# Designing an antibody Fv against 4-oxalocrotonate tautomerase

How does an antibody grip a surface dominated by charged and small side chains? This site on bacterial 4-oxalocrotonate tautomerase is largely helical, with arginines and glutamates set among alanines and serines beside a proline-bearing loop. A binder must find carbon to cover while leaving charged groups with partners or access to water.

Target sequence: MPYIHIQVSGDPDDSLAAKIAASASELTARILGKDPALTAVVIDFIAASRWFIAGSVLTASTKRSYHWSVSITDETNTKAEKARYMRDVHEEMNRLLGGVADHSYIYVIDARAAAYGWGGETQEHRYQHA

Starting Fv: VH: EVQLVQSGAEVKKPGASVKVSCKASGYTFTNAFIHWVRQAPGQGLEWIGYINPYNGKPTYRRKFQGRVTMTADTSTSTVYMELSSLRSEDTAVYYCARYDFSEHNLAYWGQGTLVTVSS VL: DVQVTQSPSSLSASVGDRVTITCRSSQSVDPYNVLNTMSWYLHKPGKAPQLLIYENSTRASGVPDRFSGSGSGTDFTLTISSLQPEDFATYYCQQNYLFKLTFGQGTKVEIK

Here is the predicted structure of the unmutated complex.
Amino acid sequence: MPYIHIQVSGDPDDSLAAKIAASASELTARILGKDPALTAVVIDFIAASRWFIAGSVLTASTKRSYHWSVSITDETNTKAEKARYMRDVHEEMNRLLGGVADHSYIYVIDARAAAYGWGGETQEHRYQHA
Amino acid sequence: EVQLVQSGAEVKKPGASVKVSCKASGYTFTNAFIHWVRQAPGQGLEWIGYINPYNGKPTYRRKFQGRVTMTADTSTSTVYMELSSLRSEDTAVYYCARYDFSEHNLAYWGQGTLVTVSS
Amino acid sequence: DVQVTQSPSSLSASVGDRVTITCRSSQSVDPYNVLNTMSWYLHKPGKAPQLLIYENSTRASGVPDRFSGSGSGTDFTLTISSLQPEDFATYYCQQNYLFKLTFGQGTKVEIK
């Protein structure tokens, strides 16, 4: 039941957003074993003039960057799965964006089942009543 | 080159089980899903399900839920599809096919395995 | 559950004819969504299915350019611009929706 929030540097691009969202669902299904029918993806484009790496602002002539946050229920994925996921996300974003800065960050958020939910129910409730 | 090589033809009685193997080569086994598709005589292609060899998790078409079991053995790069409680309508050619995450297609298929269910 | 309706069930044609086969899906295909795509296959008895078209309109490697796929939303078409002797086969459309596959019932293309 993942929620994925992705920030991408540059101008809004609905075609690129659709490609990133599909890749996010695909990677999350393949590597984290999550159901793509229950995966939500939200994408923000952040102006390069407001994105800084090592104190320097991004420009049209520099590589793009991203920030990728995926929320999952704690204890449902291993360290090895998370490490593979981070590696494969970076490779895919590098392909989709035509090169990305090494300082592009991903956070796999292990959410407590009692404090995370969808459709108005906690993951703890869904687990107890599965 | 990518190859999927399936086990040989099987003849079974109603109520038995059959286990078909699909040995993969020419790519990293855990990087692709393996789908199973069958065709009964005079019928169209019918999807059964797939397995993710990376985590061993299968997904089955609802029709087959409870009768099919898919497994993966990474040490031999082989997937298995077992169908239980066989009936005459399970007579078919069974195919494995590789889902390619980079091209998003099923270009590579096994040669097919004929399973015949008869008294 | 995705439903895919393929038509016609069969057709008779001569070498050189233009052939069209259609599929309609209950699940609309969004642009650029690689997890929701239409594909087309050629299938001959005793052989594995052969991929012709994937991602709605992309020809698979080694497939002659007389084969083309088109369509959007719910309606998709396979066109064979000039039928050849090796093209007499059964054709299937197949939707991939979130890794679950749905095949059309097939179209048998027979020599007239």

All structures and outcomes here are computed predictions rather than experimental measurements. Numbering is sequential along each chain, with no antibody scheme applied. Each mutant is built from and compared with the incumbent, the best design so far.

## 1. Light-chain Y32F

Light-chain Tyr32, in CDR-L1, rests against target Ser15 and Ala18. With its hydroxyl removed, predicted affinity is about unchanged, and the starting design remains the incumbent. Phe32 meets target Ser15 and Lys19, suggesting that the hydroxyl adds little.

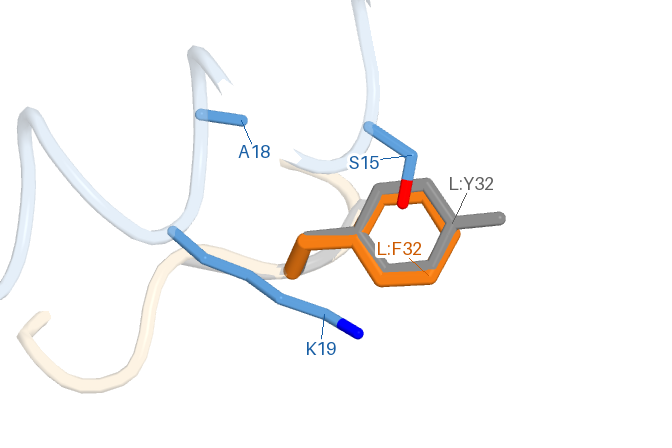
Light-chain Y32F beside target Ser15, Ala18 and Lys19, with the old side chain gray, the new one orange and target residues blue. Dashes in these pictures mark polar contacts in a single prediction; a bond that most other predictions lack is treated as absent in the text.

## 2. Heavy-chain N52G and Y54F; light-chain Y32D and L98G

In CDR-H2, Asn52 hydrogen-bonds to the target's Arg30 backbone, and Tyr54 covers target Ile31 and Arg84. Light-chain Tyr32 touches target Ser15 and Ala18, while Leu98 meets target Pro36 and Ala37.

The mutant comes out far behind in the prediction and is dropped. Its placement is too uncertain to assign contacts. The glycines plausibly remove useful surface and loosen their loops, but no substitution can be singled out.

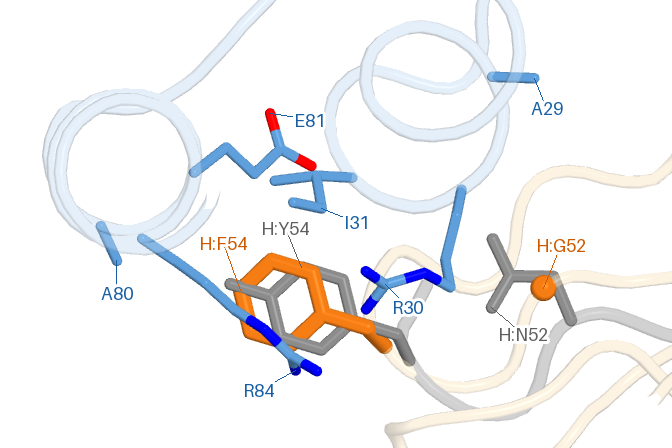
Heavy-chain Y54F and N52G, shown with target Arg30, Ile31, Glu81 and Arg84.

## 3. Heavy-chain D100T; light-chain Y32F, T37S and T58N

Of these residues, only light-chain Tyr32 consistently touches the target, at Ser15 and Ala18. Predicted affinity rises, and this mutant becomes the incumbent.

Light-chain Phe32 lies against target Asp14 and Ser15. The backbones of heavy-chain Thr30 and Asn31 gain hydrogen bonds to target Arg30, and Thr30 also bonds to target Arg84. Heavy-chain Lys57, Tyr99 and Phe101 lose their contacts with target Gly33, Glu26 and Arg30, respectively. The Fv seems to settle differently, favoring CDR-H1. Since Y32F alone is neutral, the gain probably involves at least one of the other substitutions.

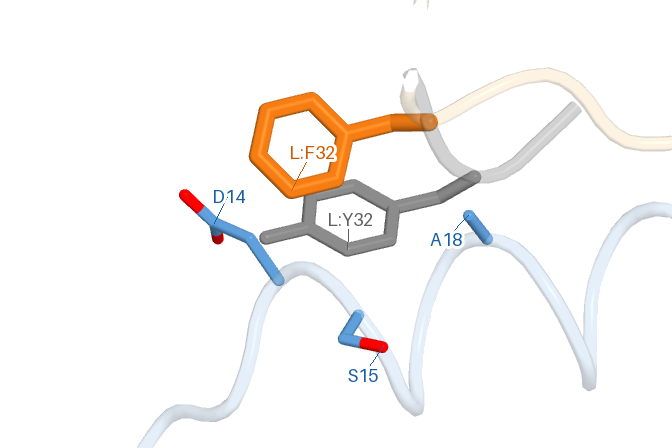
Light-chain Y32F near target Asp14, Ser15 and Ala18, with the old binder overlaid on the new pose.

## 4. Heavy-chain F33E

The ring of heavy-chain Phe33, in CDR-H1, lies against target Arg30. Glutamate here is expected to reduce affinity, so the incumbent stays. Glu33 only grazes the arginine despite their opposite charges. A broad aromatic face probably suits this spot better than a carboxylate, which is costly to strip of water.

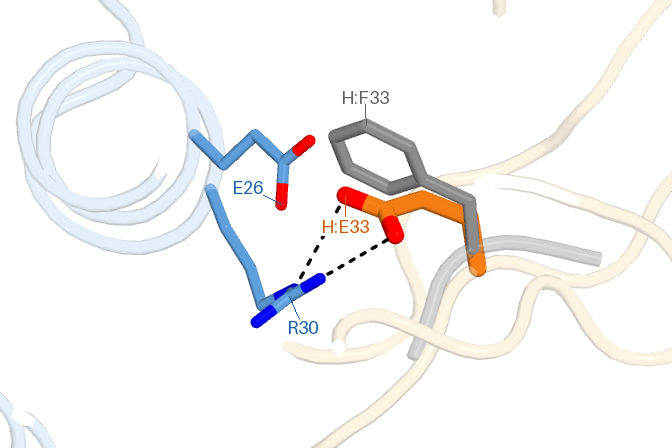
Heavy-chain F33E beside target Glu26 and Arg30.

## 5. Heavy-chain F33Y, S102E and H104V; light-chain F99N

Heavy-chain Phe33 contacts target Arg30. In CDR-H3, Ser102 brushes target Arg95 and His104 sits against target Ala22. Light-chain Phe99 spans target Glu26 and Pro36.

Predicted affinity falls sharply, and the substitutions are discarded. No reliable bound arrangement emerges. Losing the rings of His104 and Phe99 may cost packing, though the cause is unresolved.

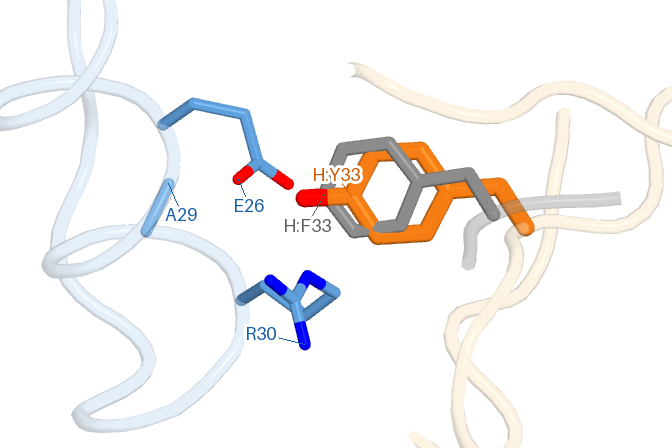
Heavy-chain F33Y, shown with target Glu26, Ala29 and Arg30.

## 6. Heavy-chain F29L

Heavy-chain Phe29, in CDR-H1, has no persistent contact with the target. The leucine mutant comes out ahead in the prediction and takes over as incumbent. Leu29 makes no lasting contact either, so contacts do not explain the gain. A smaller hydrophobic side chain may adjust how the loop presents its Thr30 and Asn31.

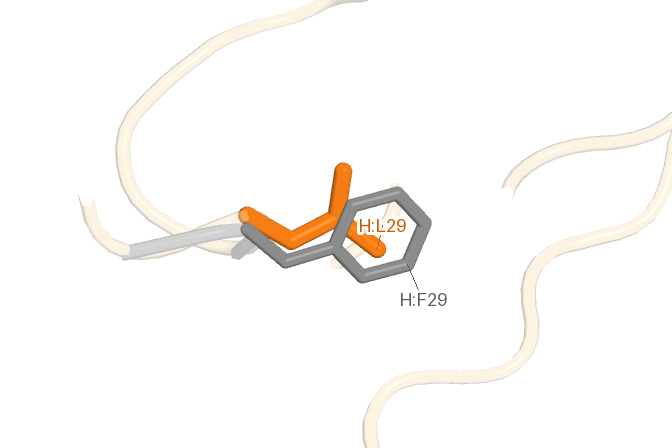
Heavy-chain F29L, with no target residue near enough to draw.

## 7. Heavy-chain Y54E

Heavy-chain Tyr54 now nestles among target Arg30, Ile31, Glu81 and Arg84. With glutamate, predicted affinity is much lower, and tyrosine is kept.

Glu54 still touches target Arg30 and forms a salt bridge with Arg84, but leaves Ile31 and Glu81. Heavy-chain Asn31 loses its backbone bond to target Arg30, and heavy-chain Phe101 loses target Ser23 and Glu92. The charge pair apparently cannot replace the ring's broad packing, and target Glu81 may repel the new carboxylate.

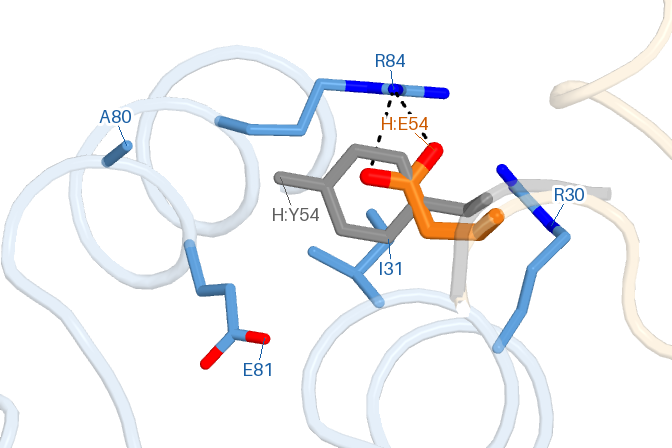
Heavy-chain Y54E among target Arg30, Ile31, Glu81 and Arg84.

## 8. Heavy-chain N31S

Heavy-chain Asn31 hydrogen-bonds to target Arg30 through its backbone and to target Arg84 through its side chain. The mutant comes out roughly level in the prediction, leaving the incumbent in place. Ser31 retains only the backbone bond, which suggests that the amide's bond to Arg84 is dispensable.

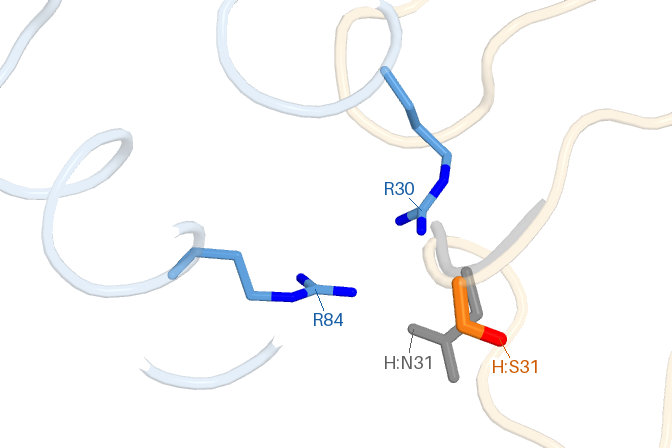
Heavy-chain N31S beside target Arg30 and Arg84.

## 9. Heavy-chain L29F and A107G; light-chain F32Y and N58S

None of these positions, including light-chain Phe32, now holds a stable target contact. Together the substitutions are expected to reduce affinity greatly, and they are not adopted.

The new residues also stay off the target, yet the backbone of heavy-chain Thr30 loses its bond to target Arg84. Undoing the favorable F29L next door is a plausible cause, although this mutant does not isolate it.

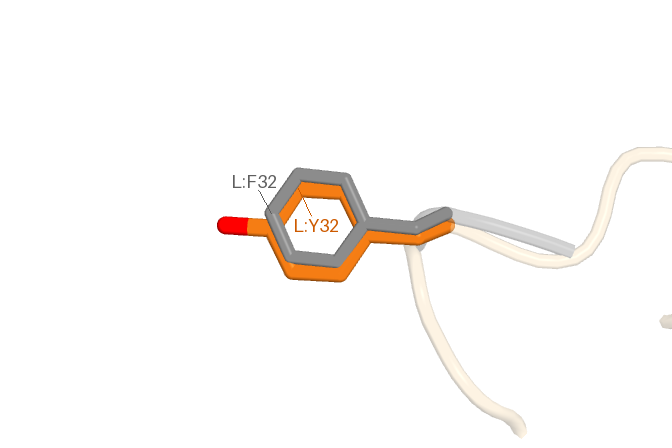
Light-chain F32Y, with no target residue within drawing range.

## 10. Heavy-chain T30Y and F101H; light-chain L98I and F99H

Heavy-chain Thr30 bonds to target Arg30 and Arg84, while Phe101 covers target Ser23, Glu26 and Glu92. In CDR-L3, Leu98 meets target Pro36 and Ala37, and Phe99 meets target Glu26 and Pro36. Predicted affinity falls steeply, so the incumbent stands.

Tyr30 keeps bonds to both arginines, and Ile98 preserves leucine's contacts. His101 trades target Ser23 for Leu27 and hydrogen-bonds to Arg30. However, His99 scarcely reaches its partners, and heavy-chain Asn31 loses its backbone bond to target Arg30. Smaller, more polar histidines may be poor replacements for phenylalanine packing, though the effects cannot be separated.

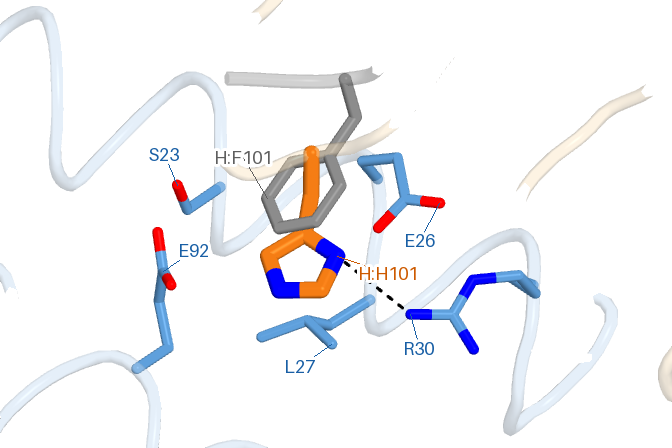
Heavy-chain F101H with target Ser23, Glu26, Leu27, Arg30 and Glu92.

## 11. Heavy-chain T30V and Y54F; light-chain V34L and L35Y

The hydroxyl of heavy-chain Thr30 bonds to target Arg84, and Tyr54 contacts target Arg30, Ile31, Glu81 and Arg84. Light-chain Val34 covers target Ala18, Ala21 and Ala22, with Leu35 against target Ala22 and Ser25. In the prediction this mutant finishes far behind, and it is set aside.

Val30 no longer bonds to target Arg84, and Phe54 loses target Glu81. Leu34 moves from the target's alanines to Lys19, whereas Tyr35 keeps leucine's partners. The missing hydroxyls and extra bulk over the alanine patch could each contribute.

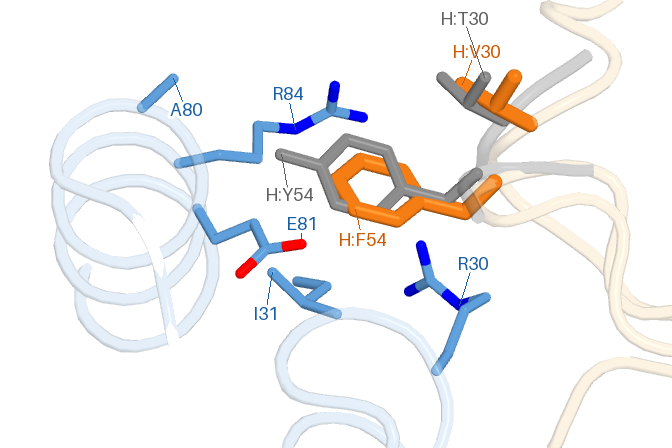
Heavy-chain Y54F and T30V near target Arg30, Ile31, Glu81 and Arg84.

## 12. Heavy-chain N52W and F101S

Heavy-chain Asn52 leans on target Arg30 and bonds to its backbone, while Phe101 contacts target Ser23, Glu26 and Glu92. Predicted affinity is far lower, and neither substitution is kept.

Trp52 spreads over target Glu26, Ala29 and Arg30 without that hydrogen bond, and Ser101 reaches only target Glu26. Heavy-chain Asn55 and Lys57 gain bonds to the target backbone, but heavy-chain Asn31 and Phe33 lose their hold on target Arg30. Tryptophan may crowd the arginine's surroundings while serine leaves a gap.

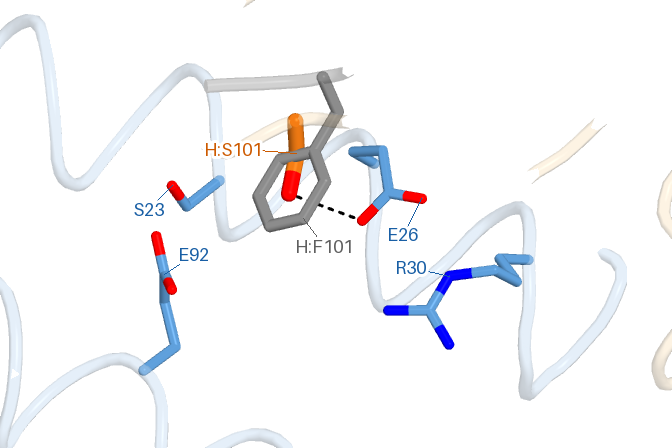
Heavy-chain F101S with target Ser23, Glu26, Arg30 and Glu92.

## 13. Heavy-chain F101Y; light-chain F99L

Both phenylalanines touch target Glu26. Heavy-chain Phe101 also reaches target Ser23 and Glu92, and light-chain Phe99 reaches target Pro36. The pair is expected to reduce affinity and is not carried forward.

Tyr101 adds a hydrogen bond to target Glu92 but leaves Ser23, and Leu99 keeps only target Pro36. Heavy-chain Phe33 picks up target Ala29. The lost packing probably outweighs these gains, though either substitution could be responsible.

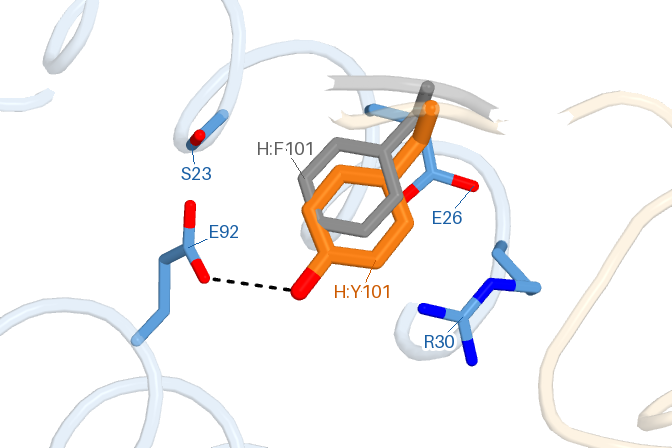
Heavy-chain F101Y with target Ser23, Glu26, Arg30 and Glu92.

## 14. Heavy-chain I34L and A107G

Neither Ile34 in CDR-H1 nor Ala107 in CDR-H3 maintains contact with the target. Predicted affinity is higher, making this mutant the incumbent.

The replacements also lack lasting contacts, but heavy-chain Phe101 exchanges target Glu92 for Ala22, and heavy-chain Ser102 settles against target Arg95. CDR-H3 appears to reseat through one or both substitutions. A107G also occurs in mutant 9, so it is evidently not unfavorable in every setting.

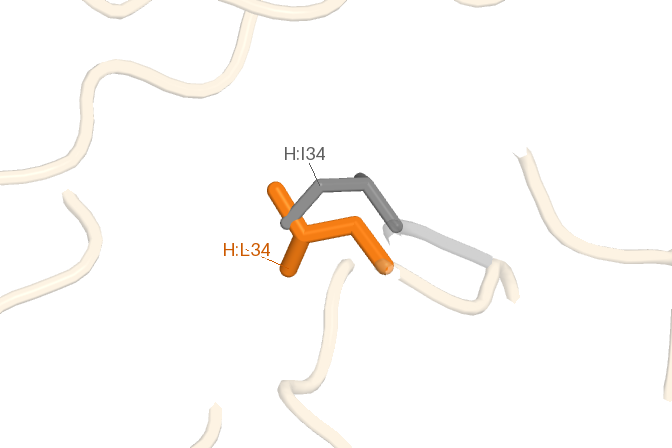
Heavy-chain I34L, with no target residue close enough to show.

## What this target wants

Mutant 14 is the best design overall, with predicted affinity far higher than at the start. It carries heavy-chain F29L, I34L, D100T and A107G, and light-chain Y32F, T37S and T58N.

Final Fv: VH: EVQLVQSGAEVKKPGASVKVSCKASGYTLTNAFLHWVRQAPGQGLEWIGYINPYNGKPTYRRKFQGRVTMTADTSTSTVYMELSSLRSEDTAVYYCARYTFSEHNLGYWGQGTLVTVSS VL: DVQVTQSPSSLSASVGDRVTITCRSSQSVDPFNVLNSMSWYLHKPGKAPQLLIYENSNRASGVPDRFSGSGSGTDFTLTISSLQPEDFATYYCQQNYLFKLTFGQGTKVEIK

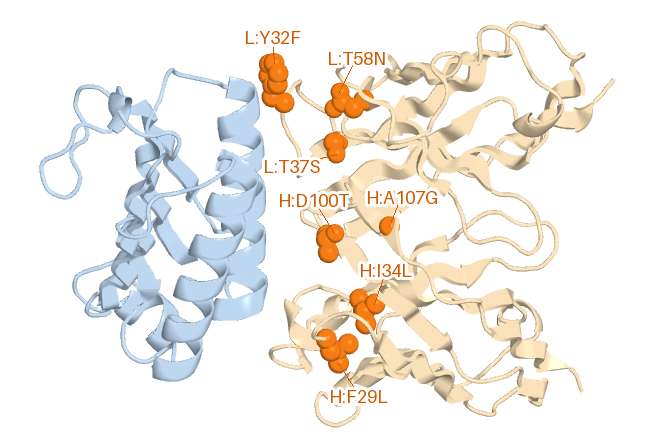
The final complex, with the target pale blue, the binder pale orange and side chains that differ from the start as orange spheres.

The predictions favor keeping the contact residues and tuning their supports, since none of the retained substitutions steadily touches the target in the final complex.

Around target Arg30 and Arg84, they favor small hydrogen-bonding side chains at heavy-chain Thr30 and Asn52, and aromatic rings at heavy-chain Phe33 and Tyr54. Heavy-chain position 31 accepts asparagine or serine. Target Glu26 is best served by phenylalanines at heavy-chain 101 and light-chain 99. Aliphatic light-chain Val34 and Leu35 cover the target's helical alanines, and light-chain Leu98 covers target Pro36 and Ala37. Apart from heavy-chain 31, 33 and 54, these preferences rest on modelled contacts and combined substitutions.

The predictions disfavor replacing the rings beside the target's arginines with glutamate, and they disfavor combinations that shrink the contact phenylalanines or make them more polar. On this surface, a new salt bridge or hydrogen bond does not appear to repay the loss of an aromatic ring's fit.